# Mutating a minibinder against a bacterial SnoaL-like protein

The target is a bacterial SnoaL-like domain-containing protein.

Target sequence: MRKSMLLFLPLAVVGACRPPQQSLTEADRSAVAETVKRIVTGVFAAASRRDAAGLVSGFAADPDAHPIVWNGVAQPTIERLRATADSFYGAIAGLESSASGEIGTMVLAPDAAAVEVPFTFTITTKSGKRVPGQGVATALLRKRAGAWKIVHWHESEQHFDAVMQQVFGARH

Starting binder: MDRAAAFLRLFAKIAEYLSDEEAAELFWAWQDYQRSESRSNDADRASLRRLGRRAYRMLRRYARRR

Backbone model:
């Protein structure tokens, strides 16, 4: 084949690779919304079991960004996220955690979604003290190789330092 | 290797044996470490060694009480 034909062929292939974007149907958006809600709900369920392995199983093994930002502190890897969760779960006697209102979903594409979830929690200390709290999380999810996974989680908790002071006591 | 994750795994190992006061001491020290994590690698390593020694002493103290 002559090189001039190869040069024209790549250009034609580029033009042919611009098909019209397919719109999402209402059924497609609803199905994605239900799926990503279940994944996010599963994170709170794992936390309530104090199950760090279950927590990270909802996350992509190779996320595009930091897996989680929690009250201004990033966990740079899944390994760090799991280790942080393990240490916190071992330092308390119980955790009740759940969505506290409507879970907002934004279906961005067939393979990309965002979730906003208000949540509440109650930490039981080793002395039996129950400490309530609340926050809001935003999760970004991607579908890769047929599976939806969290690629980034960002949360903030109201009065975080005061809640932690009730759980662990004042700094010394 | 993530040295911070290694510290947290040790903390998780001993956490069930800690009093609330002991757990708080390690938790707040960990918060201080996280806020200072942008410091040099040498200072970062020294901070992690101090945290690890503190966690280890707590583990040994608990074992003596058993």
């Amino acid at each position: 084949m002559r090189k001039s034909m190869l040069l024209f062929l790549p250009l034609a292939v580029v033009g042919a690779c611009r098909p019209p974007q397919q719109s999402l149907t209402e059924a497609d958006r609803s199905a994605v919304a239900e799926t990503v809600k279940r994944i996010v709900t599963g994170v709170f369920a794992a936390a309530s079991r104090r199950d760090a392995a279950g927590l990270v199983s909802g996350f992509a093994a190779d996320p595009d960004a930091h897996p989680i930002v929690w009250n201004g502190v990033a966990q740079p890897t899944i390994e760090r996220l799991r280790a942080t969760a393990d240490s916190f779960y071992g330092a308390i006697a119980g955790l009740e955690s759940s969505a506290s209102g409507e879970i907002g979903t934004m279906v961005l594409a067939p393979d990309a979604a965002a979730v906003e979830v208000p949540f509440t929690f109650t930490i039981t200390t080793k002395s039996g003290k129950r400490v309530p709290g609340q926050g809001v999380a935003t999760a970004l999810l991607r579908k890769r190789a047929g599976a939806w996974k969290i690629v980034h989680w960002h949360e903030s908790e109201q009065h975080f330092d005061a809640v932690m002071q009730q759980v662990f006591g004042a700094r010394h | 290797m993530d040295r911070a994750a290694a510290f947290l795994r040790l903390f998780a190992k001993i956490a069930e044996y800690l009093s609330d006061e002991e757990a708080a001491e390690l938790f707040w020290a960990w918060q201080d470490y996280q806020r200072s994590e942008s410091r040099s690698n040498d200072a970062d390593r020294a901070s992690l060694r101090r945290l690890g020694r503190r966690a280890y002493r707590m583990l040994r103290r608990y074992a003596r009480r058993r």

All structures and binding outcomes below are computational predictions, not measurements.

## Variant 1: A15P

Ala15, in the binder's first helix, lay against target Gly90 and Ala91. With proline there, predicted affinity fell, and the complex could not be modelled with confidence. Proline lacks the amide hydrogen that a helix needs, so it probably distorted this segment.

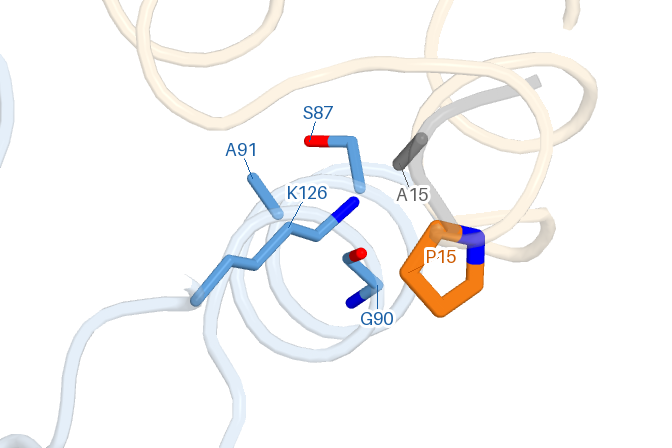
A15P laid onto the earlier pose near target Gly90 and Ala91, with the old side chain gray, the new one orange and target residues blue. Throughout, dashed lines are the polar contacts of just the one model drawn; the description keeps to bonds found in a majority of the models.

## Variant 2: L8T, D20S, A24V and F27L

Binder Leu8 touched target Ala83, Thr84 and Ser87. In the second helix, Asp20 grazed target Phe168, Ala24 rested on it, and Phe27 met both it and Met164. Together the mutations were predicted to weaken binding. No reliable pose emerged, and no single change could be blamed.

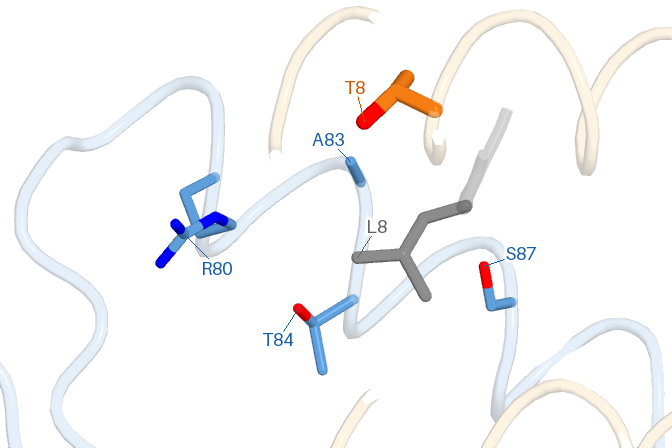
L8T beside target Ala83, Thr84 and Ser87.

## Variant 3: A24V

Here only binder Ala24, which rested on target Phe168, was replaced. Predicted affinity fell again, and the binder's placement was uncertain. Valine is bulkier and suits helices less well, so it may have crowded a close fit. This mutation alone could account for the previous result.

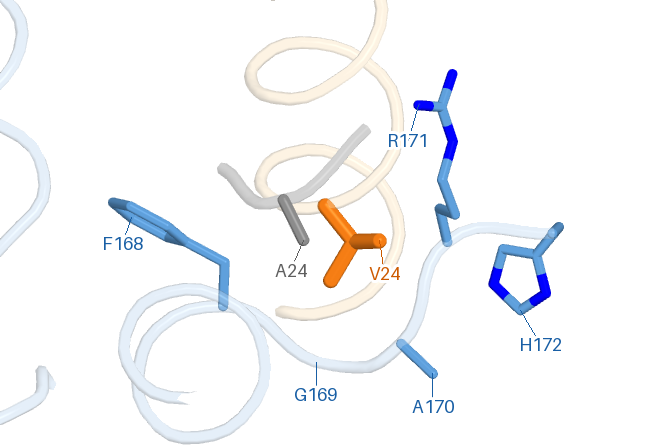
A24V near target Phe168 and Gly169.

## Variant 4: A5N, A12L, R35Y and E37I

Binder Ala5 touched target Glu79, and Ala12 touched Asp86 and Ser87. Binder Arg35 sat near the like charge of target Arg171, while Glu37 formed a salt bridge with target Arg80. The combination was predicted to weaken binding and gave no dependable structure. Crowding at position 12 or loss of the salt bridge might have outweighed any relief from repulsion.

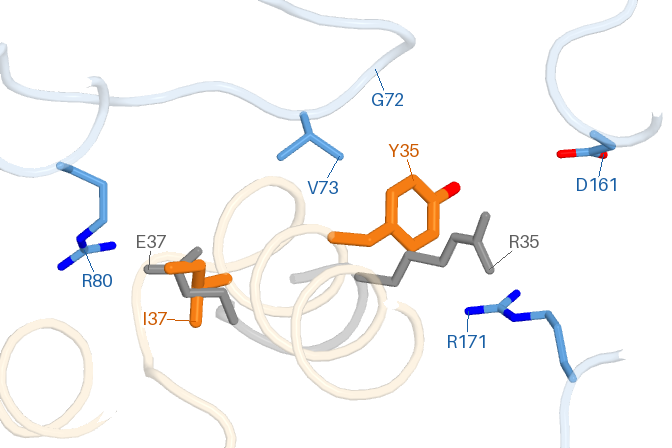
R35Y and E37I with target Val73, Arg80 and Arg171.

## Variant 5: L8A, E16D, D20E and E37D

Binder Leu8 lay across target Ala83, Thr84 and Ser87, and Glu37 paired with target Arg80. Binder Glu16 only brushed target Gly90 and Lys126, as Asp20 did Phe168. Predicted affinity stayed about the same, so the starting design remained the current lead.

Ala8 reached only target Ala83, Asp16 remained marginal, and the shorter Asp37 lost the salt bridge. Binder Ala12, Ala15 and Trp30 also gave up some packing. Glu20, however, gained a hydrogen bond to target Ser127, so gains and losses may have cancelled.

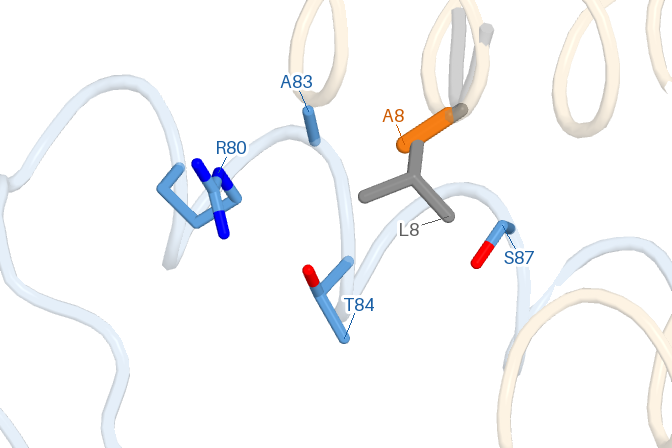
L8A facing target Ala83, Thr84 and Ser87.

## Variant 6: A5T

Ala5, early in the binder's first helix, sat against target Glu79. Threonine was predicted to strengthen binding, and this variant became the current lead. Thr5 hydrogen-bonded to target Arg80, although binder Leu8 lost its packing against Ser87. A small hydroxyl-bearing side chain probably suits this charged patch better than a methyl group does.

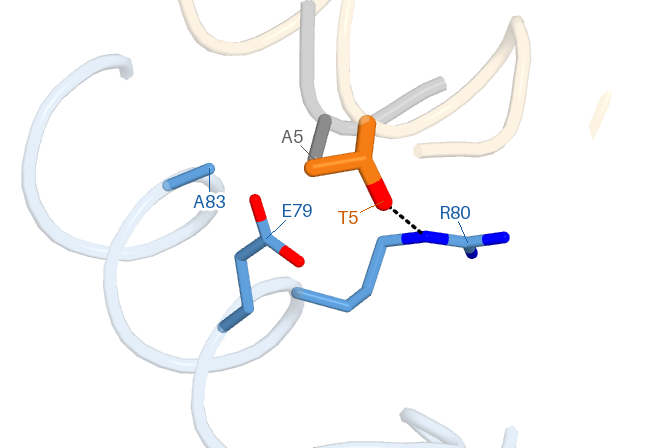
A5T next to target Glu79 and Arg80.

## Variant 7: E16T

In the current lead, binder Glu16 made a backbone hydrogen bond to target Lys126. Threonine left predicted affinity essentially unchanged and was not kept. It preserved that bond and added one between its backbone and that of target Gly90. Because these contacts use the main chain, the side chain may matter little.

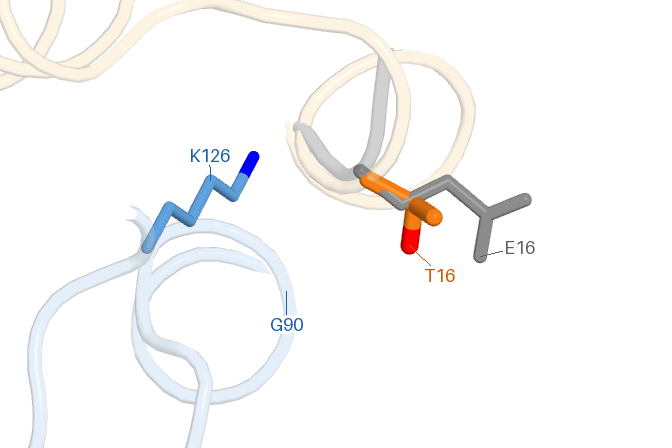
E16T with target Gly90 and Lys126.

## Variant 8: F27Q

Binder Phe27 nestled against target Met164 and Phe168. Predicted affinity held steady with glutamine, and the current lead stood. Gln27 lost Met164 but still touched Phe168, which binder Trp28 now reached too. That extra packing may have made up for the missing ring.

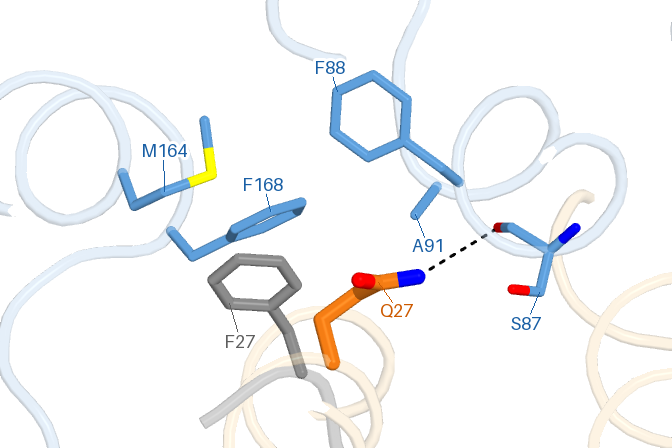
F27Q near target Met164 and Phe168.

## Variant 9: Q31W

Gln31, in the binder's second helix, made only glancing contact with target Phe160. Tryptophan had no clear effect on predicted binding and was not adopted at this point. Its ring settled against target Trp70, Val73 and Phe160, a chemically suitable hydrophobic patch. The contacts do not explain why this brought no gain.

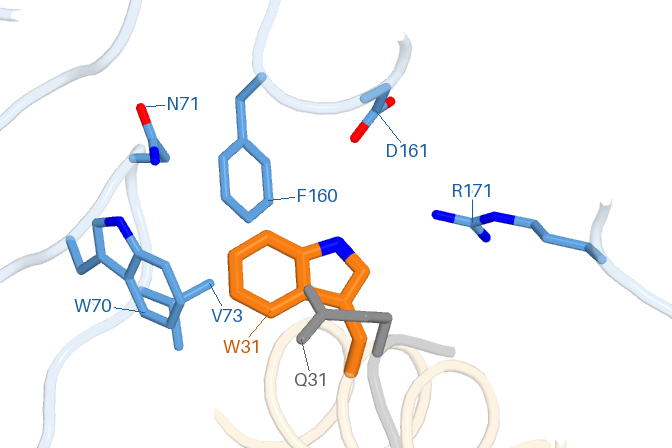
Q31W among target Trp70, Val73 and Phe160.

## Variant 10: A24L

Binder Ala24 still rested on target Phe168. Leucine lowered predicted affinity and left the binding mode unresolved. Unlike valine, leucine is comfortable in helices, so their shared result points to a lack of room.

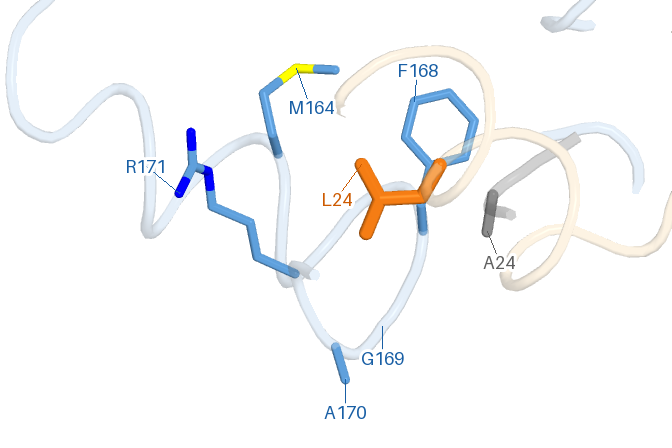
A24L beside target Met164 and Phe168.

## Variant 11: L8R

Binder Leu8 now contacted target Ala83 and Thr84. Arginine was predicted to weaken binding, and no trustworthy pose was found. A long, charged side chain probably fits poorly against these small residues, and the nearby target Arg80 may have repelled it.

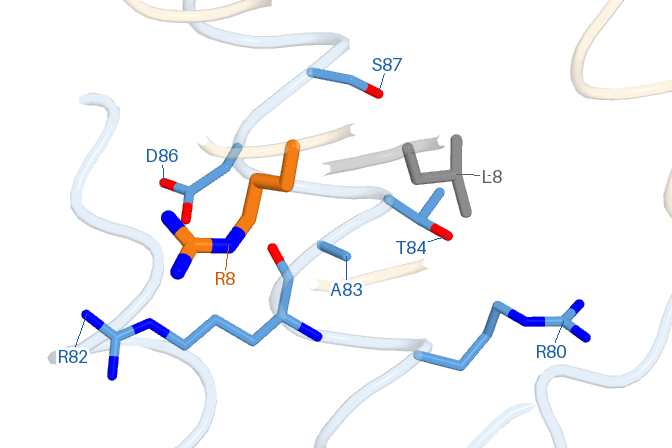
L8R laid onto the earlier pose near target Arg80, Ala83 and Thr84.

## Variant 12: L18K

Leu18, in the loop between the binder's helices, had only a faint contact with target Lys126. With lysine, predicted affinity fell sharply and the complex could not be placed reliably. So slight a contact does not explain the loss. Leucine may have supported the binder's own fold, or the new charge may have repelled Lys126.

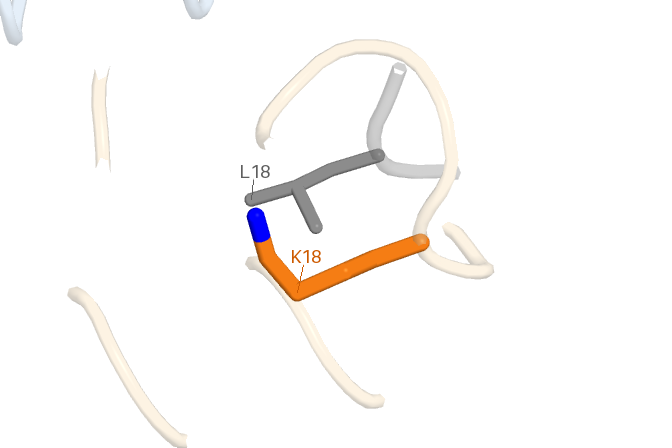
L18K, with no target residue near enough to be drawn.

## Variant 13: D20E

Asp20, at the start of the binder's second helix, just skimmed target Lys126 and Ser127. Predicted affinity rose substantially with glutamate, making this the current lead, with Thr5 retained.

Glu20 lay against target Lys126 and hydrogen-bonded to both the side chain and backbone of Ser127. Binder Trp28 also gained contact with target Phe168. One extra methylene probably brought the carboxylate within reach of the target loop. In variant 5, the accompanying mutations may have masked this benefit.

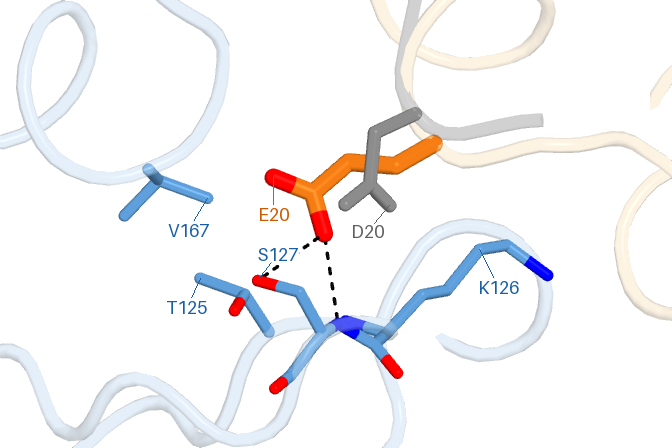
D20E at target Thr125, Lys126 and Ser127.

## Variant 14: L8F, A15L, F27Y and R35Y

Binder Leu8 touched target Ala83 and Thr84, and Ala15 touched Gly90. They also made backbone hydrogen bonds to target Ser87 and Lys126, respectively. Binder Phe27 met target Met164 and Phe168, and Arg35 remained near target Arg171. These mutations were predicted to weaken binding greatly.

Phe8 shifted to target Ser87 and Leu15 to Ala91, and both lost their hydrogen bonds. Tyr27 kept the old contacts, while Tyr35 hardly reached target Gly72. Binder Thr5 and Leu18 lost their bonds to target Arg80 and Lys126. Added bulk may have displaced the first helix, though no mutation was isolated.

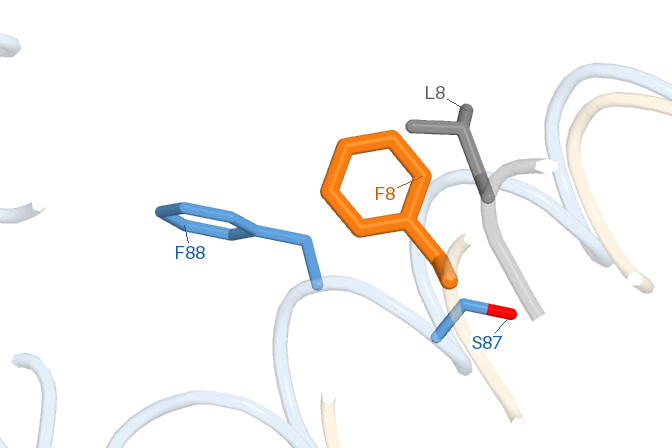
L8F near target Ser87 and Phe88, with the old binder laid onto the new pose.

## Variant 15: L18F, A24G, L26F and Q31W

Binder Leu18 made a backbone hydrogen bond to target Lys126, and Ala24 rested on Phe168. Binder Leu26 had no consistent target contact, and Gln31 merely brushed target Arg171. Predicted affinity rose, and all these mutations entered the current lead.

Phe18 kept the backbone bond, Gly24 eased away from target Phe168, and Phe26 stayed out of the interface. Trp31 again covered target Trp70, Val73 and Phe160. Binder Glu20 gained a hydrogen bond to target Thr125, and Glu16 one to Lys126, though some packing was lost elsewhere. Since Q31W alone had been neutral, the gain probably needed at least one of the other changes.

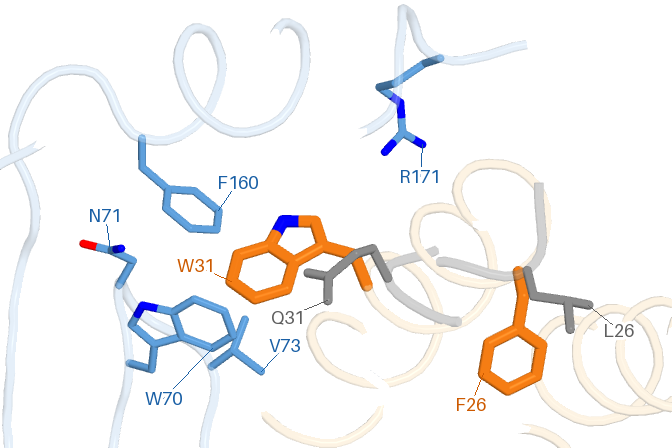
Q31W and L26F, with target Trp70, Val73 and Phe160.

## Variant 16: R9A

Binder Arg9, originally salt-bridged to target Glu79, now only grazed Glu79 and Ala83. Alanine was predicted to weaken binding and was not kept. Ala9 retained a faint contact with target Ala83, and binder Trp31 gained one with Asn71. These small shifts hardly explain the loss, but arginine may have offered longer-range attraction to Glu79.

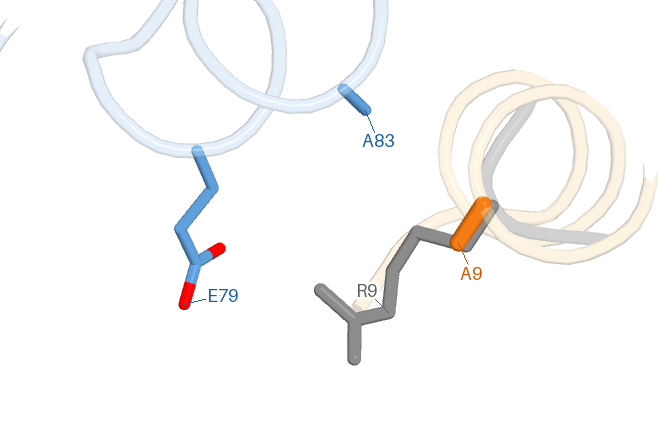
R9A opposite target Glu79 and Ala83.

## The final design

Variant 15 was the best overall, carrying A5T, L18F, D20E, A24G, L26F and Q31W. Its interface was modelled confidently, and its predicted binding was far stronger than that of the starting design.

Final binder: MDRATAFLRLFAKIAEYFSEEEAGEFFWAWWDYQRSESRSNDADRASLRRLGRRAYRMLRRYARRR

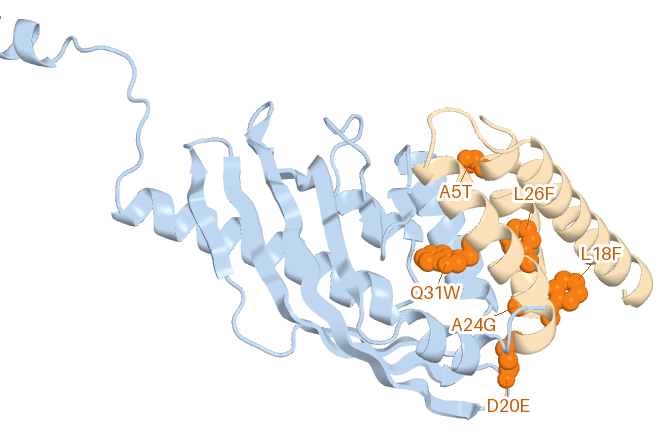
The final complex, with the target pale blue, the binder pale orange and the side chains that differ from the start as orange spheres.

## What this target wants from a binder

The predictions favor polar anchors at two sites. Glutamate at binder position 20, reaching the target loop from Thr125 to Ser127, gave the largest predicted gain from a single mutation. Threonine at position 5 helped at target Arg80. Binder Asp2 and Glu37 also paired with Arg80, and Asp32 with target Arg171, though none was tested alone. Arginine was preferred to alanine at position 9, near target Glu79.

Nonpolar contacts carried much of the remaining modelled interface. Binder Leu8, Phe11, Ala12 and Ala15 followed the target helix from Ala83 to Gly90. Binder Phe27 and Trp28 covered the region around target Met164 and Phe168, though position 27 tolerated glutamine. Binder Trp31 fitted target Trp70, Val73 and Phe160, without a predicted gain of its own.

The predictions also favor alanine or glycine at binder position 24 and a hydrophobic residue at 18. They argue against valine or leucine at 24, proline at 15, arginine at 8 and lysine at 18. Larger side chains at 12 and 15, and a ring at 8, also look unfavorable, although they were tried only alongside other mutations.